A nanobody against a 1,4-alpha-glucan branching enzyme

A phenylalanine in a surface loop, flanked by polar and charged residues, is the landmark of this site. The target is a 1,4-alpha-glucan branching enzyme from Alphaproteobacteria, possibly just one domain of it, and the binder is a nanobody. All structures and outcomes here are a model's predictions, and none is measured.

Target sequence: MSSAHPETDHDRIREWAESHGGRPAKVETEGEGGILRLDFQEPDEDLIEIDWTEFFEIFEDRKLALLLPEGRDSRFNKFVSRD

Starting nanobody: QVQLQESGGGLVQAGGSLRLSCAASGSISSFDSWGWYRQAPGKEREFVATIDSDGFAYYADSVKGRFTISRDNAKNTVYLQMNSLKPEDTAVYYCAVGRGGLGYYEKDYKYWGQGTQVTVSS

Modelled complex:
């Protein structure tokens, strides 16, 4: 059974991402600051690497949480609303 | 360059089962995520399931408990076992491959198959 938990703590998100080789990124859209991603490979033409400061500004502005895997070493992640 | 080929679709009665396969040709990184999406006539393509390189699987709520995604890295193949099929599962099913860790977002899948039709009759 695969399970995931929503995480909102910035330090925990950064530490999880970096320990799995992930870097903060976004996909540009209509100029509203983009759509957040974590990048675990080389960036492609649609994926722009950003710093953690910008990442968490967007994360908080959009009131997001990050679903992270529990009990399993996986790079699965999904951005969801904090509701 | 990667090409994906789905197989295993067909006509089945409600309550029945089908197993879809998707084989990749070309080089696939061991870090790639595999996904299944589906599209019914007149509707947007929707997420069904994803599995990452570490075997973590995630499912749409509408298929949890009925569908199982699995992968065979030695064969560069992903499977979707579909049980307890309902007429609302009728759709073209697409296999896709993308970056590891991204799994859910359709735009993050880089390579797509041509699709296989699944029709569930009452």
């Amino acid at each position: 059974m695969s399970s995931a938990h929503p995480e909102t703590d910035h330090d925990r998100i950064r530490e999880w991402a970096e320990s799995h080789g992930g870097r903060p990124a976004k996909v540009e859209t209509e100029g509203e600051g983009g759509i957040l991603r974590l990048d675990f490979q080389e960036p492609d033409e649609d994926l722009i690497e950003i710093d953690w400061t910008e990442f968490f500004e967007i994360f908080e502005d959009r009131k997001l949480a990050l679903l992270l895997p529990e009990g399993r070493d996986s790079r699965f992640n999904k951005f969801v609303s904090r509701d | 360059q990667v090409q994906l080929q789905e197989s295993g679709g067909g006509l089945v009665q409600a309550g029945g089962s089908l197993r879809l396969s998707c084989a990749a040709s070309g080089s696939i990184s061991s870090f790639d995520s595999w996904g299944w999406y589906r599209q019914a006539p007149g509707k947007e393509r929707e997420f069904v399931a994803t599995i990452d390189s570490d075997g973590f699987a995630y499912y749409a709520d509408s298929v949890k408990g009925r569908f199982t995604i699995s992968r065979d890295n030695a064969k560069n193949t992903v499977y979707l076992q579909m049980n307890s099929l309902k007429p609302e599962d009728t759709a073209v099913y697409y296999c896709a491959v993308g970056r590891g860790g991204l799994g859910y977002y359709e735009k993050d899948y880089k390579y797509w198959g041509q699709g296989t039709q699944v029709t569930v009759s009452s």

Numbering runs sequentially along each chain, without antibody conventions. Initially, the binder's CDR2 loop lies against the target's Phe76 and N-terminus, while CDR3 reaches target Arg37, Asp39 and Lys78. Every mutation is in the binder, and each mutant is built on and compared with the running best.

1. Changing phenylalanine 56 to asparagine in CDR2 is predicted to impair binding. The original ring nestles among target Ser2, Ser3, Pro69, Arg72, Ser74 and Phe76, whereas the mutant cannot be placed reliably. A small amide probably cannot replace that broad nonpolar surface.

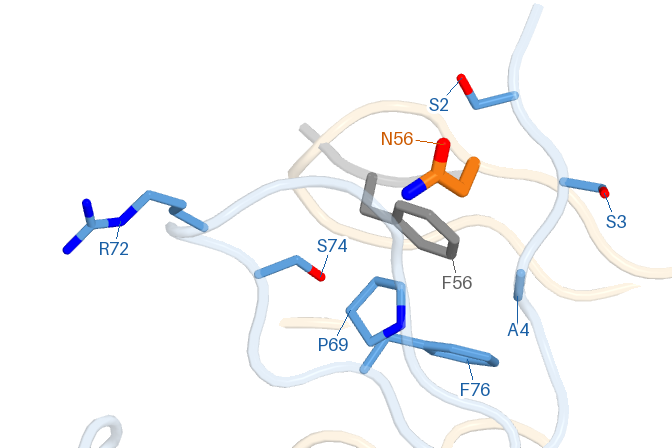
Phenylalanine 56 to asparagine near target Pro69, Ser74 and Phe76, with the old side chain gray, the new one orange and target residues blue. The close-ups each come from a single predicted structure, whose polar contacts are dashed; only those that persist from model to model count as bonds in the text.

2. With glycine 55 to serine, also in CDR2, the mutant scores about level with the running best. Both residues hydrogen-bond to target Arg72 through the backbone, so the added side chain seems to contribute little.

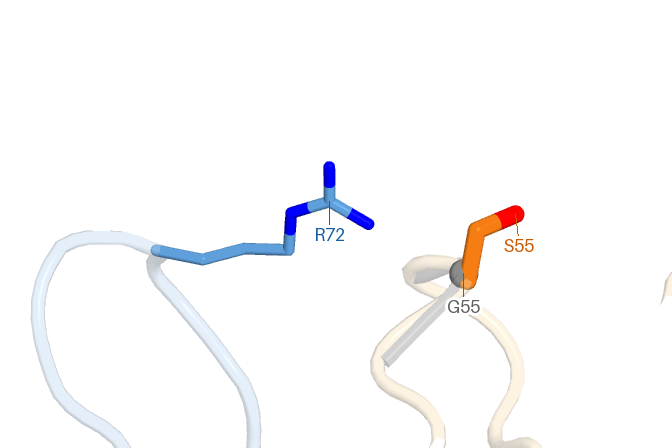
Glycine 55 to serine beside target Arg72.

3. Phenylalanine 56 to histidine makes the nanobody less likely to bind, by the model. The contacts around target Pro69 and Phe76 give way to an uncertain pose. Histidine is aromatic but smaller and more polar, which suggests that a ring alone is insufficient.

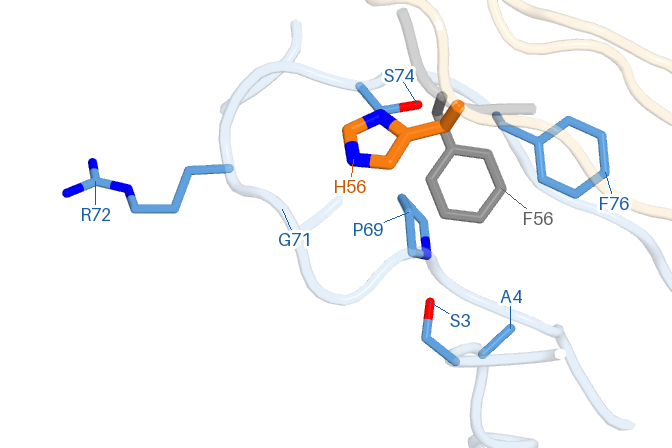
Phenylalanine 56 to histidine among target Ser3, Pro69, Ser74 and Phe76.

4. Threonine 50 to tryptophan in CDR2 leaves predicted binding essentially unchanged. Either side chain rests against target Phe76. There is apparently room for the large indole, but it finds no new partner.

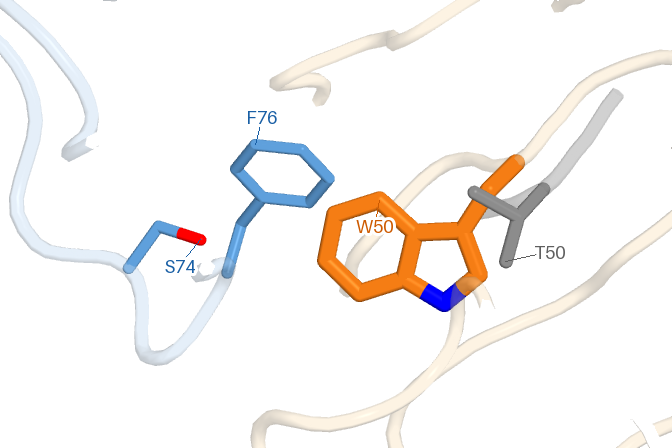
Threonine 50 to tryptophan near target Ser74 and Phe76.

5. The CDR2 mutant alanine 57 to tyrosine scores below the running best. Alanine's backbone hydrogen-bonds to target Ser2, but with tyrosine no dependable pose emerges. The bulky ring may crowd the target's N-terminus.

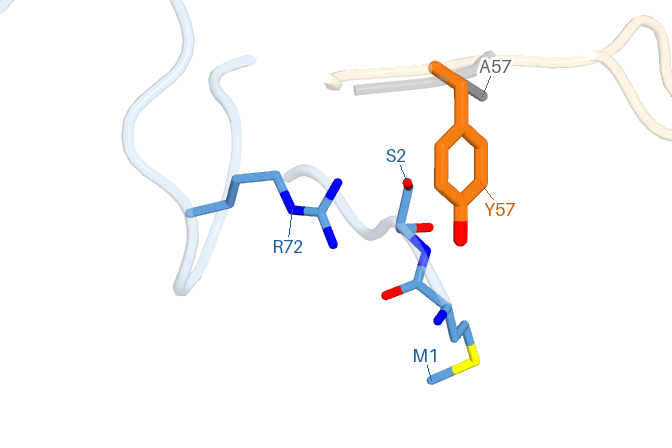
Alanine 57 to tyrosine, laid onto the earlier pose, near target Met1, Ser2 and Arg72.

6. Glycine 100 to alanine in CDR3 is predicted to improve binding. Glycine only grazes target Phe40 and Gln41, while alanine fits against Gln41 and Arg75 and makes a backbone hydrogen bond to Gln41. Elsewhere, binder Lys110 gains salt bridges to target Asp44 and Asp46, and binder Tyr104 hydrogen-bonds to target Lys78, although binder Gly55 loses its bond to Arg72. The methyl group plausibly fills a small gap and steadies the loop. This mutant becomes the running best.

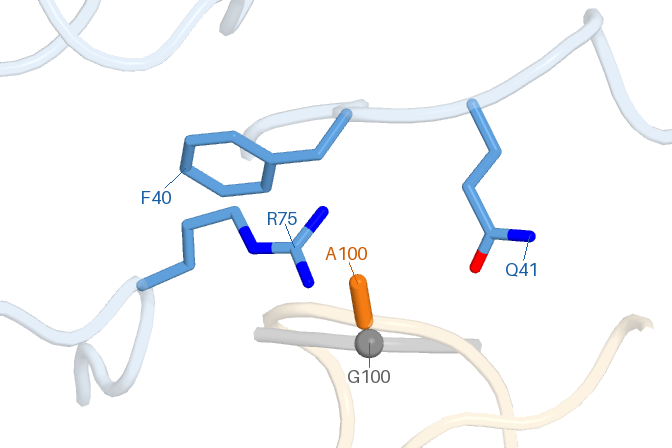
Glycine 100 to alanine beside target Phe40, Gln41 and Arg75.

7. Together, aspartate 54 to serine in CDR2 and tyrosine 104 to aspartate in CDR3 score above the running best. Position 54 trades a backbone hydrogen bond to target Arg72 for contact with Asp73 and Ser74. Position 104 stays against target Lys78, replacing a hydrogen bond with a salt bridge. Target Arg37 gains close contact with binder Asp108 and loses it with Leu102. Removing a negative charge near Asp73 and adding one beside Lys78 both make electrostatic sense, but neither can be credited alone. Both are carried forward.

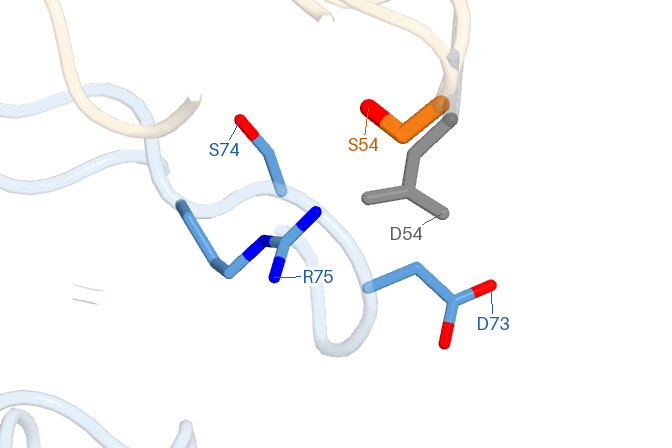
Aspartate 54 to serine near target Asp73, Ser74 and Arg75.

8. Alanine 57 to serine makes no appreciable difference to predicted binding, and alanine stays. The backbone hydrogen bond to target Ser2 persists. Given the tyrosine result, small size seems to matter here more than polarity.

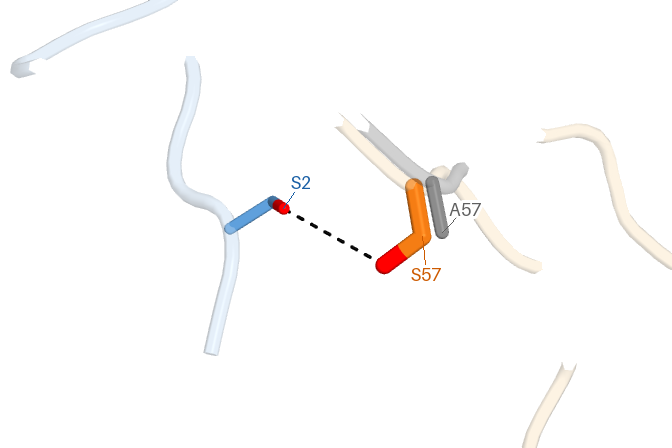
Alanine 57 to serine beside target Ser2.

9. Phenylalanine 56 to glutamine scores far below the running best. The ring had touched target Ser2, Ser3, Pro69, Ser74 and Phe76, and the model now finds no convincing placement. Although longer than asparagine, this flexible amide presumably also lacks the flat hydrophobic face that the site favors.

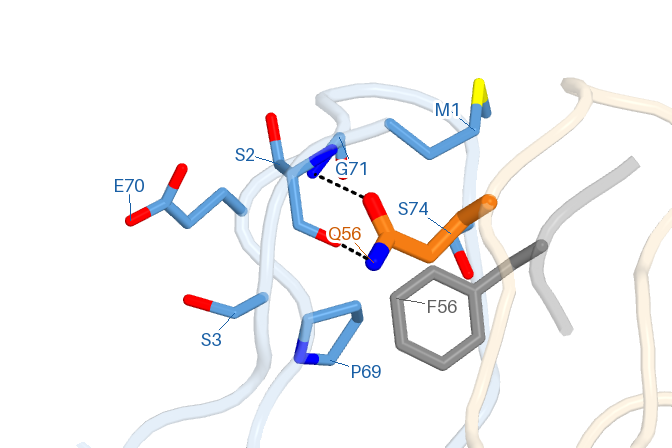
Phenylalanine 56 to glutamine near target Ser2, Ser3, Pro69 and Ser74.

10. Pairing tyrosine 58 to histidine in CDR2 with tyrosine 105 to leucine in CDR3 is predicted to impair binding. Tyr58 spans target Leu67, Phe76 and Lys78 and hydrogen-bonds to the lysine, whereas histidine keeps only Phe76. Tyr105 lies against target Arg37, which leucine hardly reaches. Binder Arg99 and Asp108 also lose packing with target Asp44 and Arg37, respectively. Both replacements shorten the reach of the side chain, and either could be responsible.

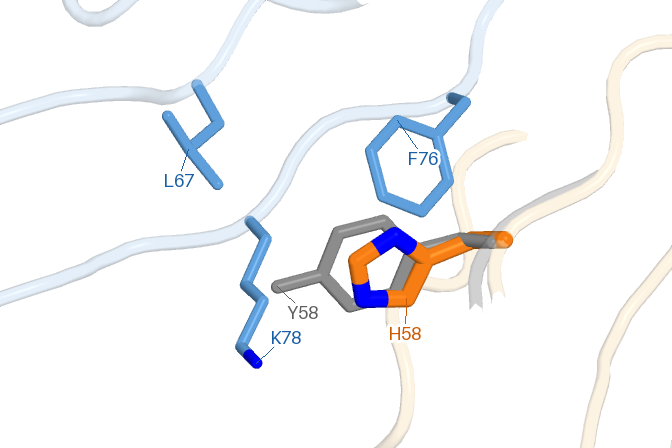
Tyrosine 58 to histidine near target Leu67, Phe76 and Lys78.

11. By the model, glycine 101 to tyrosine in CDR3 makes binding less likely. Tyrosine preserves backbone hydrogen bonding to target Asn77 and adds contact with Phe40 and Arg75. However, binder Ser30 loses its hydrogen bond to target Gln41, binder Asp32 its salt bridge to Arg75, and binder Thr50 its contact with Phe76. The local gain seems to come at the cost of shifting the wider interface.

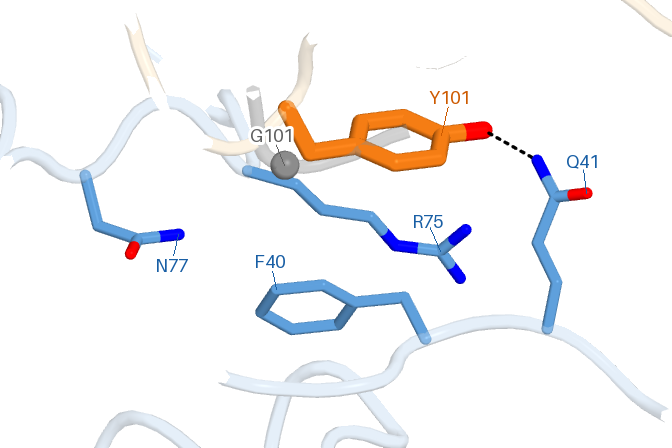
Glycine 101 to tyrosine among target Phe40, Gln41, Arg75 and Asn77.

12. Glycine 101 to proline scores below the running best. Proline touches target Phe40 and Arg75, but the hydrogen bond to Asn77 disappears, as do the same contacts from binder Ser30, Asp32 and Thr50. Since tyrosine keeps the Asn77 bond and still scores lower, the likelier shared cause is added bulk or the loss of glycine's flexibility.

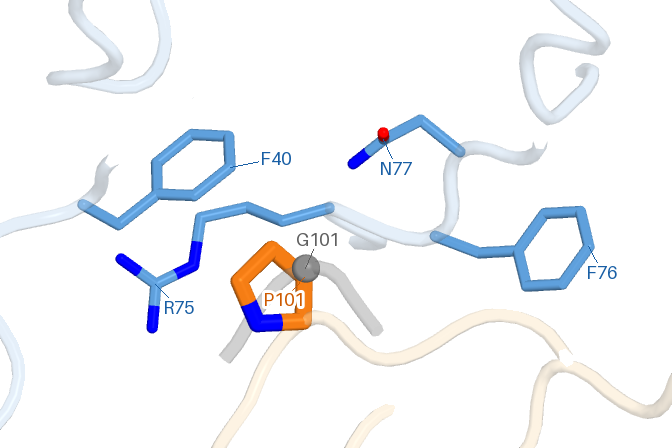
Glycine 101 to proline near target Phe40, Arg75, Phe76 and Asn77.

13. Serine 54 to histidine is predicted to weaken binding. Histidine retains contact with target Asp73 and Ser74, and adds hydrogen bonds from its backbone to Arg72 and to the backbone of Asp73. These contacts do not explain the decline, a reminder that extra hydrogen bonds guarantee nothing.

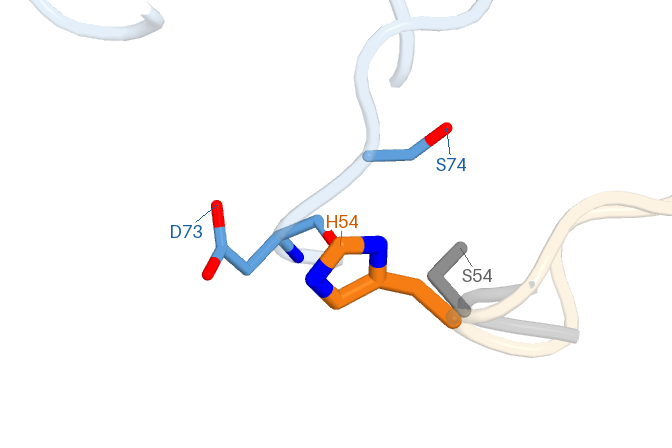
Serine 54 to histidine beside target Asp73 and Ser74.

14. After aspartate 52 to lysine in CDR2, the nanobody is much less likely to bind, by the model. Aspartate hydrogen-bonds to target Ser74, while the lysine mutant has no trustworthy pose. A long, positive side chain is probably a poor substitute for a short hydrogen-bond acceptor, especially near target Arg75.

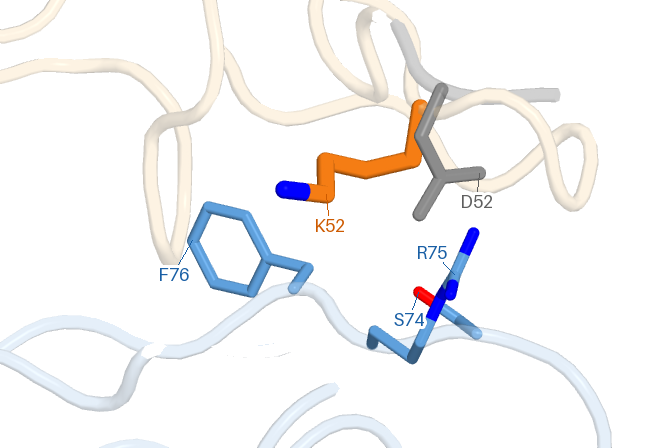
Aspartate 52 to lysine, laid onto the earlier pose, near target Ser74, Arg75 and Phe76.

15. The double mutant phenylalanine 56 to valine and tyrosine 105 to phenylalanine scores far below the running best. Phe56 had lain against target Pro69, Phe76 and nearby serines, and Tyr105 against Arg37, but now the whole pose is uncertain. Earlier results at position 56 cast suspicion on valine, which is hydrophobic but small. The loss of the tyrosine hydroxyl may also contribute.

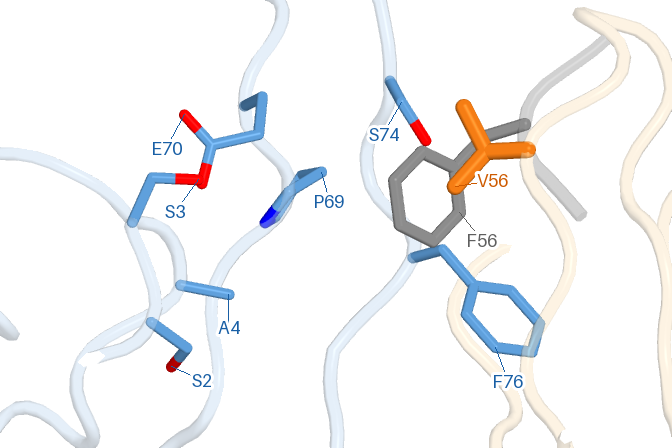
Phenylalanine 56 to valine near target Ser2, Ser3, Pro69 and Phe76.

16. Leucine 102 to serine in CDR3 is predicted to improve binding. Leucine only brushes target Phe76 and Asn77, and serine makes similarly faint contact with Arg37. Binder Gly101 loses its hydrogen bond to Asn77, and binder Asp108 loses its packing against Arg37 while keeping the salt bridge. The contacts do not account for the gain, though replacing a poorly buried hydrophobic group may help. The mutation is kept.

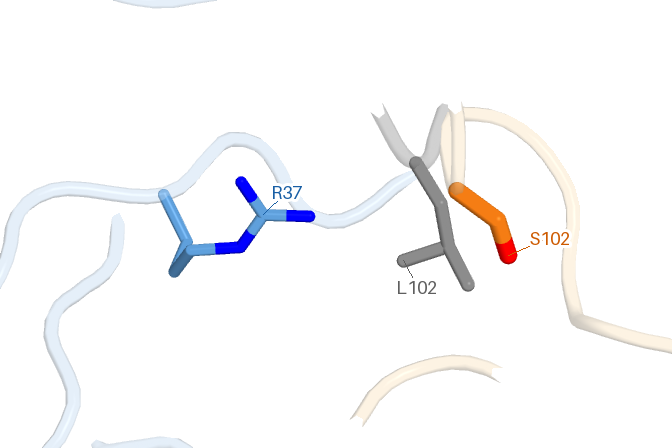
Leucine 102 to serine near target Arg37.

This last mutant is the best overall, scoring far above the starting nanobody with a confidently predicted interface. It carries aspartate 54 to serine, glycine 100 to alanine, leucine 102 to serine and tyrosine 104 to aspartate.

Final nanobody: QVQLQESGGGLVQAGGSLRLSCAASGSISSFDSWGWYRQAPGKEREFVATIDSSGFAYYADSVKGRFTISRDNAKNTVYLQMNSLKPEDTAVYYCAVGRAGSGDYEKDYKYWGQGTQVTVSS

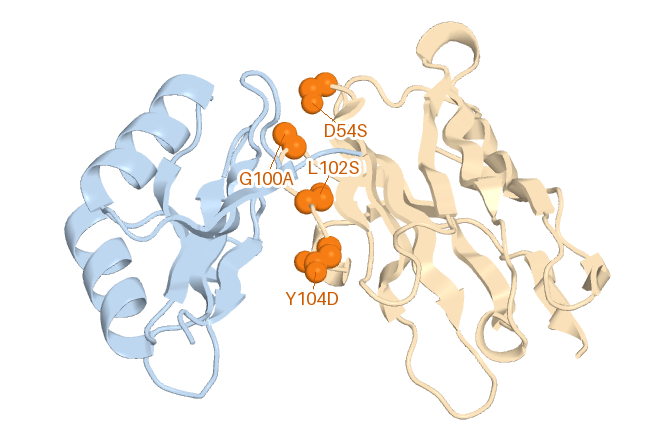
The final complex, with the target pale blue, the binder pale orange and side chains that differ from the start as orange spheres.

For this target, the predictions favor an aromatic anchor in CDR2. Binder Phe56 covers target Pro69, Phe76 and the neighboring serines, and every mutant replacing it scores lower. Beside it, they favor Tyr58 across target Leu67, Phe76 and Lys78, a short acceptor such as Asp52 for target Ser74, and small residues at binder positions 54 and 57.

In CDR3, they favor alanine at 100 against target Gln41 and Arg75, glycine at 101, and serine over leucine at 102. Complementary charges complete the modelled interface: binder Arg99 meets target Asp39 and Asp44, and binder Lys110 also meets Asp44. Binder Asp32, Asp104 and Asp108 pair with target Arg75, Lys78 and Arg37, respectively, with binder Tyr105 also against Arg37. The support for Tyr58, Asp104 and Tyr105 comes from paired mutations, so it is less certain.

The predictions argue against smaller or more polar residues at binder position 56, lysine at 52, histidine at 54, a bulky ring at 57, and tyrosine or proline at 101.